The target is the archaeal large ribosomal subunit protein uL14.

Target sequence: MGKVRKKLKVHVKTKGDLTKSLPVGAVLTCADNSGAKKLRIIAVKTMKTRKRQIMSAGVSDIAMCSVIAGNPDIKKTVVPAVIVRQRKEYLRVDGTRIKFSDNAAVVMTPEGTMKATEIRGPVAREAVQKWSSIGSAAKVVV

Starting minibinder sequence: QDEDEEEELFDDDDPEISWEKTDDYLRFRFRYPGGNHVVIIYFDLAELRRAANNGRISSRFPNIDRSIRRQLEKFLEEEEEQ

In silico complex, binder last:
Amino acid sequence: MGKVRKKLKVHVKTKGDLTKSLPVGAVLTCADNSGAKKLRIIAVKTMKTRKRQIMSAGVSDIAMCSVIAGNPDIKKTVVPAVIVRQRKEYLRVDGTRIKFSDNAAVVMTPEGTMKATEIRGPVAREAVQKWSSIGSAAKVVV
Amino acid sequence: QDEDEEEELFDDDDPEISWEKTDDYLRFRFRYPGGNHVVIIYFDLAELRRAANNGRISSRFPNIDRSIRRQLEKFLEEEEEQ
């Protein structure tokens, strides 16, 4: 009976590789209507590691950010945010490469949904695919 | 006062589009109004030509926006001119 372990399945999805260019300390534009205008990455969610490396984020990643500019009620708070645009080009699974003119993020709730209702400017498709509530607020998905 | 209905389908809200070709890539630049956002997309030129020759642009790049696909097709038509 079954001794077969054939691992010959070639996954058509090639490595598309989201280059993670935004380290702790990077400043992002807030692209939503939450009241935040600028965010600074203070931590990126990582799997447990023993190395103390600079943690970096890219499109679709969630990071803990401080709000460094915005309305008084949100300024100086710490919020989770998902990156929706990055300046550093990255490779998509279809073989195209893409980049944006700014680094931008949107504020999330602890439940993993968007806090705000609208996003300004184009949103990377990878962020919409990973975070469905971002798709509902996005007007342009590239 | 002529009516050119093909031109009147789009207004100022459409992105400004330009492109540049290198040896290996076609580089499209889309500038979206409302904040002046720019998106740059690179297509591998060999893959693009293969897809075009097979009539398969939509199947090869199924997730690209309709406006981007239209511009790819326009580029390929202009490249075929002698």

All structures here are predicted, and each effect reflects a computed assessment of the interface rather than a measurement.

The first variant, N63L/I64Y, alters a binder loop. Asn63 rests against target Arg125 and hydrogen-bonds to it through the backbone, while Ile64 has no steady partner. The variant scores above the starting design and becomes the parent sequence. Leu63 keeps both Arg125 interactions and adds target Arg92 and Asp94, and Tyr64 lies against target Arg92 and Thr96, hydrogen-bonding to both. Leucine probably covers the nonpolar parts of these side chains while tyrosine engages their polar groups, though neither mutation can be credited alone.

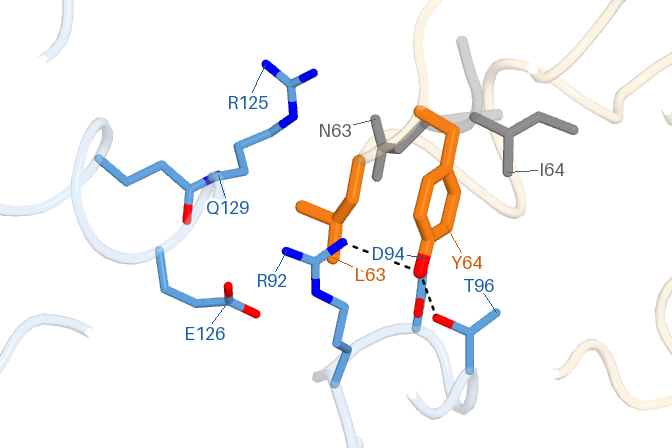
N63L/I64Y near target Arg92, Asp94, Thr96 and Arg125, with old side chains gray, new ones orange and target residues blue. These views use one predicted model apiece and draw its polar contacts as dashes; the text goes by what most predictions agree on, which may be fewer bonds.

I41V/F43D/R60F changes the binder's third strand, where Ile41 touches target Ile98 and Phe43 touches target Thr96, and its second helix, where Arg60 hydrogen-bonds to the backbone of target Asp94. It scores far below the parent sequence. The binder shifts: Val41 pairs with the backbone of target Arg97, Asp43 forms a salt bridge to that arginine, and Phe60 only grazes target Gln129. The new polar contacts apparently cannot replace the lost packing and the Arg60 bond.

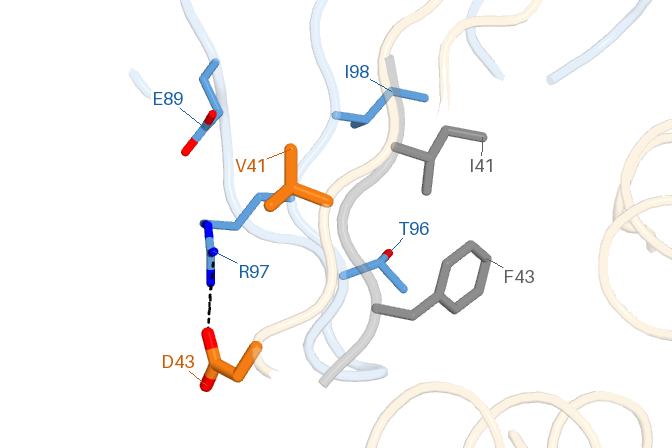
I41V/F43D beside target Thr96, Arg97 and Ile98.

In D44E/E47I, the replaced residues sit in the third strand and first helix, neither in steady contact with the target. The result is below the parent sequence. The new side chains find no partner either, but binder Tyr64 loses its hydrogen bond to target Arg92. Any effect is presumably indirect.

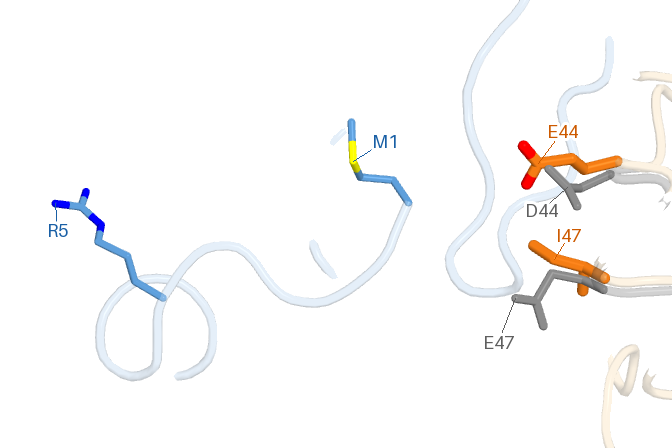
D44E/E47I, shown with target Met1 and Arg5.

L63F/Y64F returns to the loop, where Leu63 contacts target Arg92, Asp94 and Arg125, and Tyr64 bonds to target Arg92 and Thr96. This pair scores below the parent sequence. Phe63 trades Asp94 for target Val93, and Phe64 retains only its packing against Thr96. The missing hydroxyl is a likely cause, although the bulkier residue at 63 may contribute.

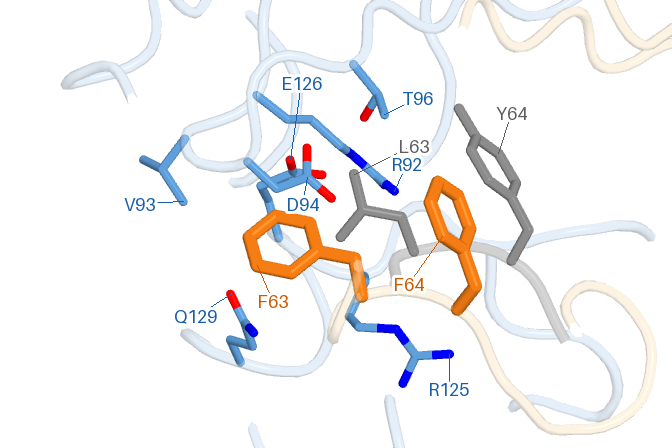
L63F/Y64F among target Arg92, Val93, Asp94, Thr96 and Arg125.

I40T/R60F/P62K replaces Ile40, which pairs with target Lys99 from the third strand, Arg60, which bonds to target Asp94, and loop residue Pro62, which brushes that aspartate. The variant falls far below the parent sequence. Thr40 preserves the Lys99 contacts, but Phe60 moves onto target His11 and Lys62 has no steady partner. Binder Phe61, Leu63 and Tyr64 each lose an interaction, suggesting that the mutations at 60 and 62 unsettle the loop.

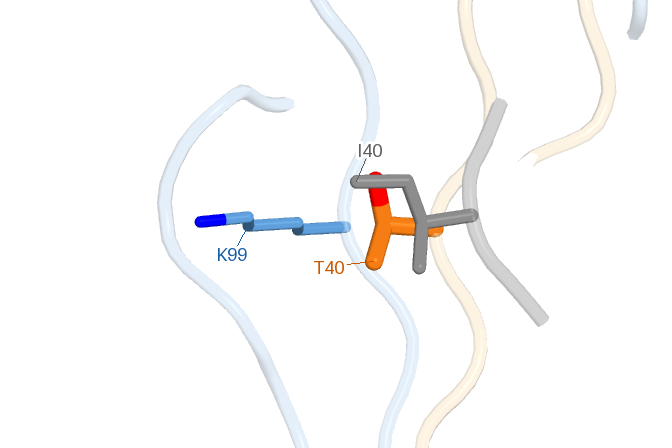
I40T opposite target Lys99.

I41L/D65A exchanges the strand isoleucine that meets target Ile98 and a loop aspartate that skims target Arg125 and Val141. It scores below the parent sequence. Leu41 still meets Ile98 and Ala65 still skims Arg125, so the contacts offer little explanation.

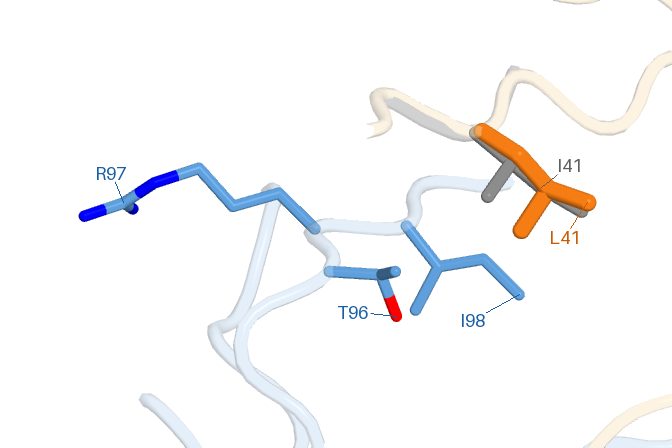
I41L next to target Thr96, Arg97 and Ile98.

Y25M/Y64F removes two tyrosines: Tyr25 in the second strand, which lightly touches target Arg97, and Tyr64, the partner of target Arg92 and Thr96. The outcome is far below the parent sequence. Met25 makes no steady contact, Phe64 again loses both hydrogen bonds, and binder Leu63 leaves target Asp94. Despite some added packing elsewhere, this strengthens the case for the Tyr64 hydroxyl without isolating it.

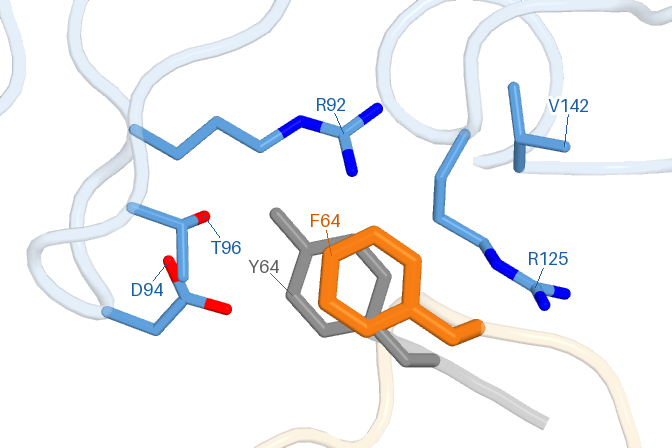
Y64F with target Arg92, Asp94 and Thr96.

Y25D/L63S puts small polar residues in place of Tyr25, at the edge of target Arg97, and Leu63, which spans target Arg92, Asp94 and Arg125. This variant scores below the parent sequence. Asp25 has no steady partner, and Ser63 keeps the backbone bond to Arg125 but packs only against Arg92. Binder Tyr64 also loses its Arg92 bond, and binder Arg27 approaches target Lys99, so thinner packing and charge repulsion may both play a part.

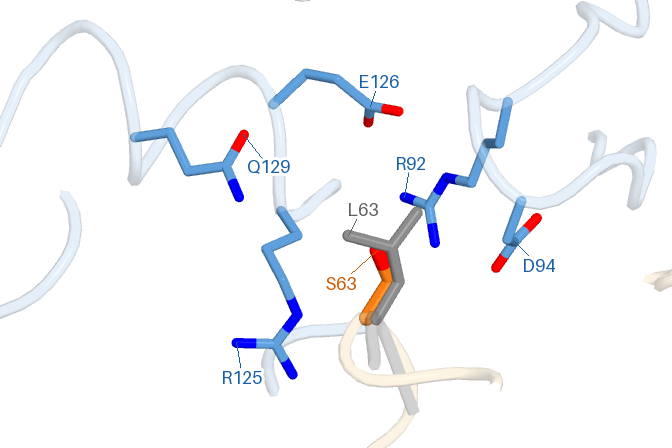
L63S facing target Arg92, Asp94 and Arg125.

V38M/R60Q alters Val38, whose backbone pairs with target Ser101 from the third strand, along with Arg60, the donor to target Asp94. It comes in below the parent sequence. Met38 keeps the same backbone bonds, whereas Gln60 only brushes target Val12 and Asp94. The shorter, neutral glutamine is the likelier cause, since it fails to reproduce arginine's hydrogen bond.

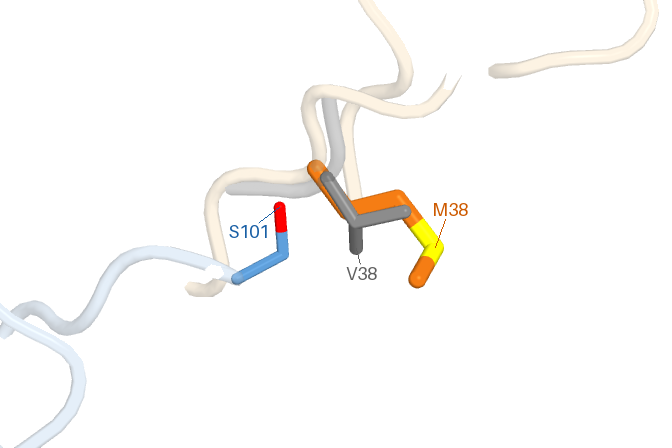
V38M alongside target Ser101.

G34E/L63G/Y64H combines a mutation at Gly34, a loop residue without steady contact, with mutations of the pair covering target Arg92, Asp94, Thr96 and Arg125. The variant scores far below the parent sequence. The binder changes position, with Glu34 and Gly63 unengaged and His64 against target Val142. Glycine offers no side chain and makes a loop more flexible, and together with the loss of tyrosine this plausibly releases the patch.

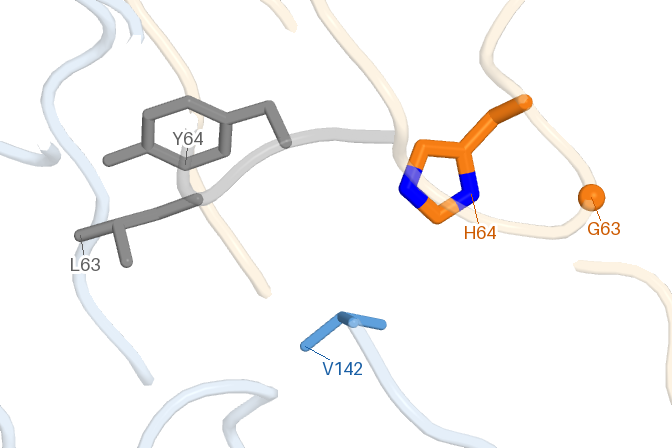
L63G/Y64H near target Val142, with the old binder overlaid on the new pose.

D24V/H37S/F43Q changes a noncontacting loop aspartate and two third-strand residues: His37, lying on target Gly121 and Pro122, and Phe43, lying on target Thr96. It scores below the parent sequence. Val24 and Gln43 make no steady contact, and the binder shifts so that Ser37 takes over Val38's backbone bonds to target Ser101. The two rings may help hold the strand in register.

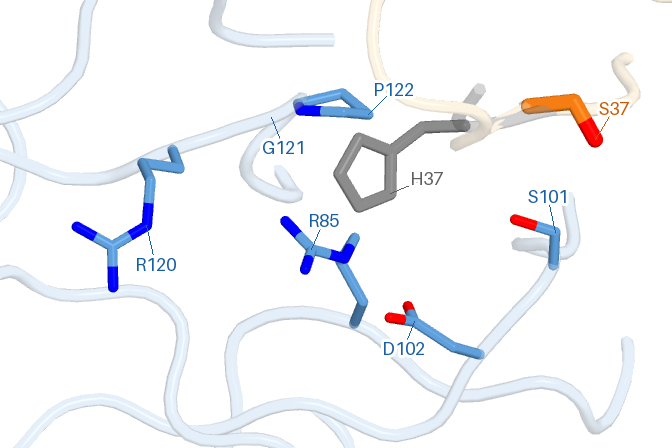
H37S beside target Ser101, Gly121 and Pro122.

D44Q/E47G revisits the two acidic binder residues that lack steady target partners. This combination lands far below the parent sequence. Gln44 grazes target Gly95 and Gly47 grazes target Val12, while binder Leu63 loses target Asp94 and binder Tyr64 loses its bond to target Arg92. Glycine may weaken the first helix, or the lost negative charge may matter near a basic surface, but the contacts do not settle the question.

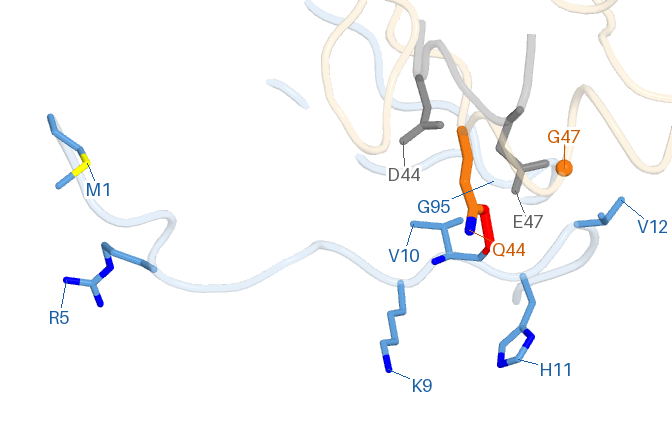
D44Q/E47G, shown with target Val12 and Gly95.

Y32N/I41M replaces Tyr32, which reaches from the second strand to target Pro122, Val140 and Val142, and Ile41, the neighbor of target Ile98. The variant scores far below the parent sequence. Met41 still touches Ile98, but Asn32 reaches only Pro122, the binder shifts, and its Arg60, Phe61 and Leu63 all lose contacts. A small amide probably covers this nonpolar patch less well than an aromatic ring.

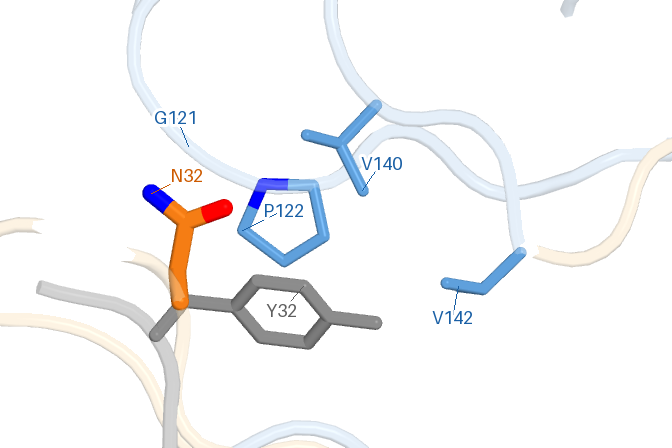
Y32N at target Pro122, Val140 and Val142.

In I40M/D65E, longer side chains replace Ile40, paired with target Lys99, and Asp65, in glancing contact with target Arg125 and Val141. The result is below the parent sequence. Met40 retains the Lys99 interactions, binder Tyr42 gains packing on that lysine, and Glu65 has no steady partner. These small differences do not clearly account for the drop.

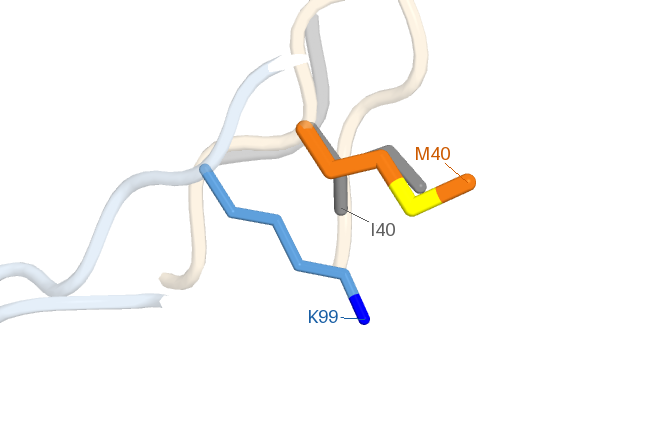
I40M opposite target Lys99.

V39E/D44L/L63Q changes Val39, a third-strand residue nestled among target Ile98, Phe100, Pro122 and Val142, plus the unengaged Asp44 and Leu63 on the target's Arg92, Asp94 and Arg125. It scores far below the parent sequence. Glu39 keeps only Phe100 and Val142, and Leu44 skims target Gly95. Gln63 gains a hydrogen bond to Asp94, but binder Arg60 loses its own, and binder Tyr64 loses its bond to Arg92. A charge in the nonpolar site around position 39 is a plausible cost, though not a separable one.

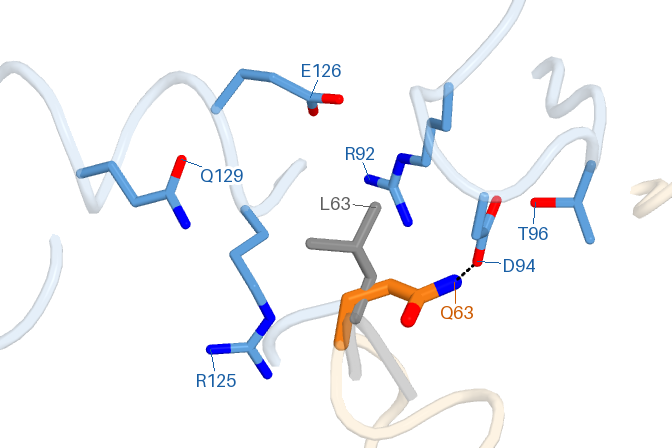
L63Q among target Arg92, Asp94 and Arg125.

D11S/H37L/L63N alters the noncontacting loop residue Asp11 and His37, which lies on target Gly121 and Pro122. It also returns Leu63, on target Arg92, Asp94 and Arg125, to asparagine. This scores below the parent sequence. Ser11 stays unengaged, Leu37 contacts target Arg85 and Pro122, and Asn63 holds only Arg125. That retreat suggests leucine contributes in its own right, although H37L confounds the comparison.

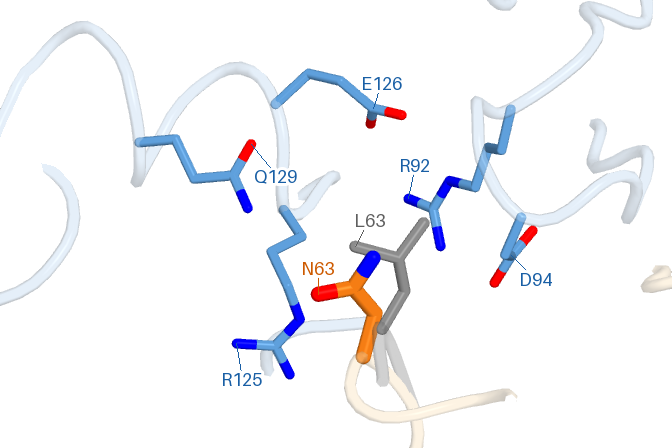
L63N facing target Arg92, Asp94 and Arg125.

F30L/V39A/N54A trims Val39, set among target Ile98, Phe100, Pro122 and Val142, and two residues without steady contacts, Phe30 in the second strand and Asn54 in the first helix. The variant scores above the parent sequence and replaces it, carrying all three mutations forward. Ala39 touches only Phe100, Leu30 brushes Val142, Ala54 has no partner, and binder Tyr32 loses Val142. Reduced contact does not explain the gain. Smaller residues may let the sheet settle more comfortably, or alanine may steady the helix.

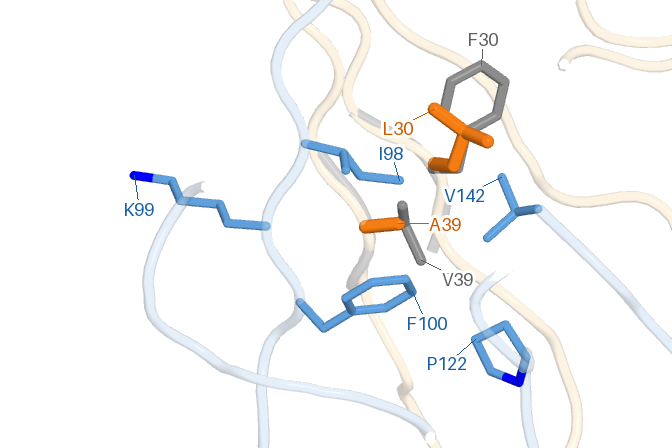
F30L/V39A near target Ile98, Phe100, Pro122 and Val142.

F61I/L63M swaps two hydrophobic loop residues: Phe61, resting on target Thr96, and Leu63, resting on target Arg92, Asp94 and Arg125. It falls far below the new parent sequence. Ile61 has no steady contact and Met63 keeps only the backbone bond to Arg125, although binder Tyr32 regains target Val142. Side-chain shape appears to matter here beyond hydrophobicity alone.

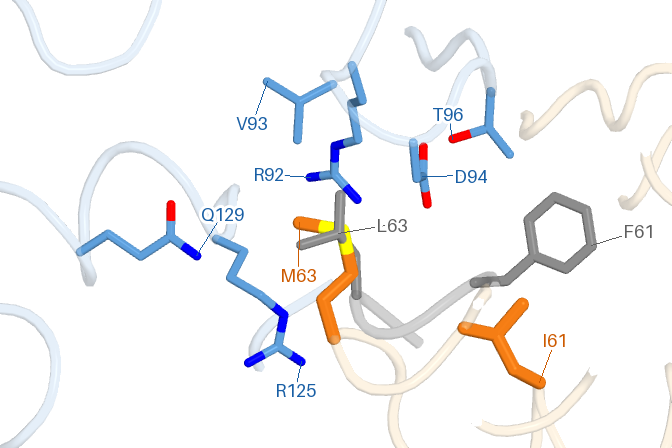
F61I/L63M with target Arg92, Asp94, Thr96 and Arg125.

D11S/N36G/I40T changes the unengaged Asp11 and two third-strand residues, Asn36 at the fringe of target Ser101 and Ile40 opposite target Lys99. It scores about level with the parent sequence, which is retained. Ser11, Gly36 and Thr40 reproduce the earlier contact pattern. Threonine, branched like isoleucine, probably suits the strand, which also points to R60F or P62K as the trouble in I40T/R60F/P62K.

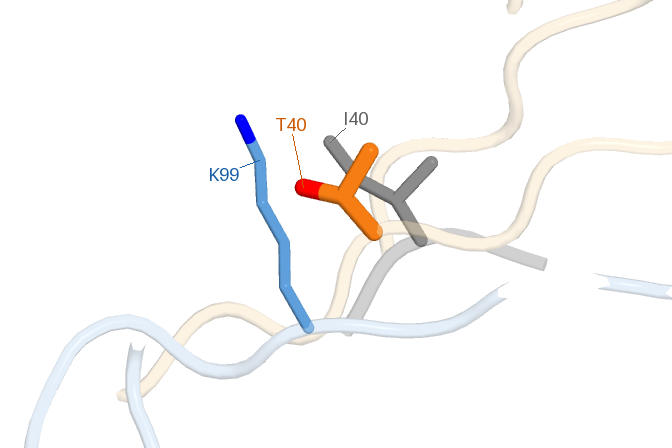
I40T alongside target Lys99.

The best design overall is F30L/V39A/N54A/N63L/I64Y, which scores far above the starting design and has a confidently predicted interface.

Final sequence: QDEDEEEELFDDDDPEISWEKTDDYLRFRLRYPGGNHVAIIYFDLAELRRAANAGRISSRFPLYDRSIRRQLEKFLEEEEEQ

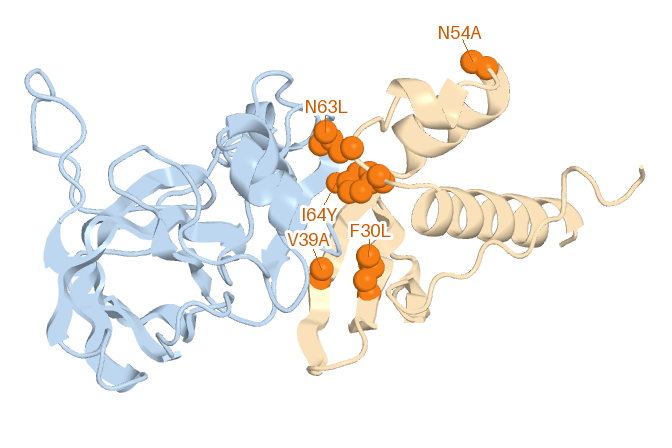
The whole final complex, with the target pale blue, the binder pale orange and side chains that differ from the start as orange spheres.

The predictions favor a binder that pairs a strand with the target's, using the backbones of binder residues 38, 40 and 42 against target Ser101, Lys99 and Arg97. Position 40 appears to accept isoleucine or threonine. Around that strand, the preferred binder side chains are Tyr32 on target Pro122 and Val140, His37 on target Gly121 and Pro122, a small nonpolar residue at 39 facing target Phe100, Ile41 on target Ile98, and Phe43 on target Thr96. Ala39 is supported only in combination with Leu30 and Ala54.

At the target's patch of Arg92, Asp94, Thr96 and Arg125, the predictions favor binder Arg60 as a hydrogen-bond donor, Phe61 and Leu63 for shaped packing, and Tyr64 for both ring and hydroxyl. They disfavor variants that remove these features, put a charge at 39, or strip the rings from 32, 37 and 43. Binder Asp44 and Glu47 also seem worth keeping despite their lack of steady contacts. Because every variant combines mutations, each of these single-position preferences remains an inference.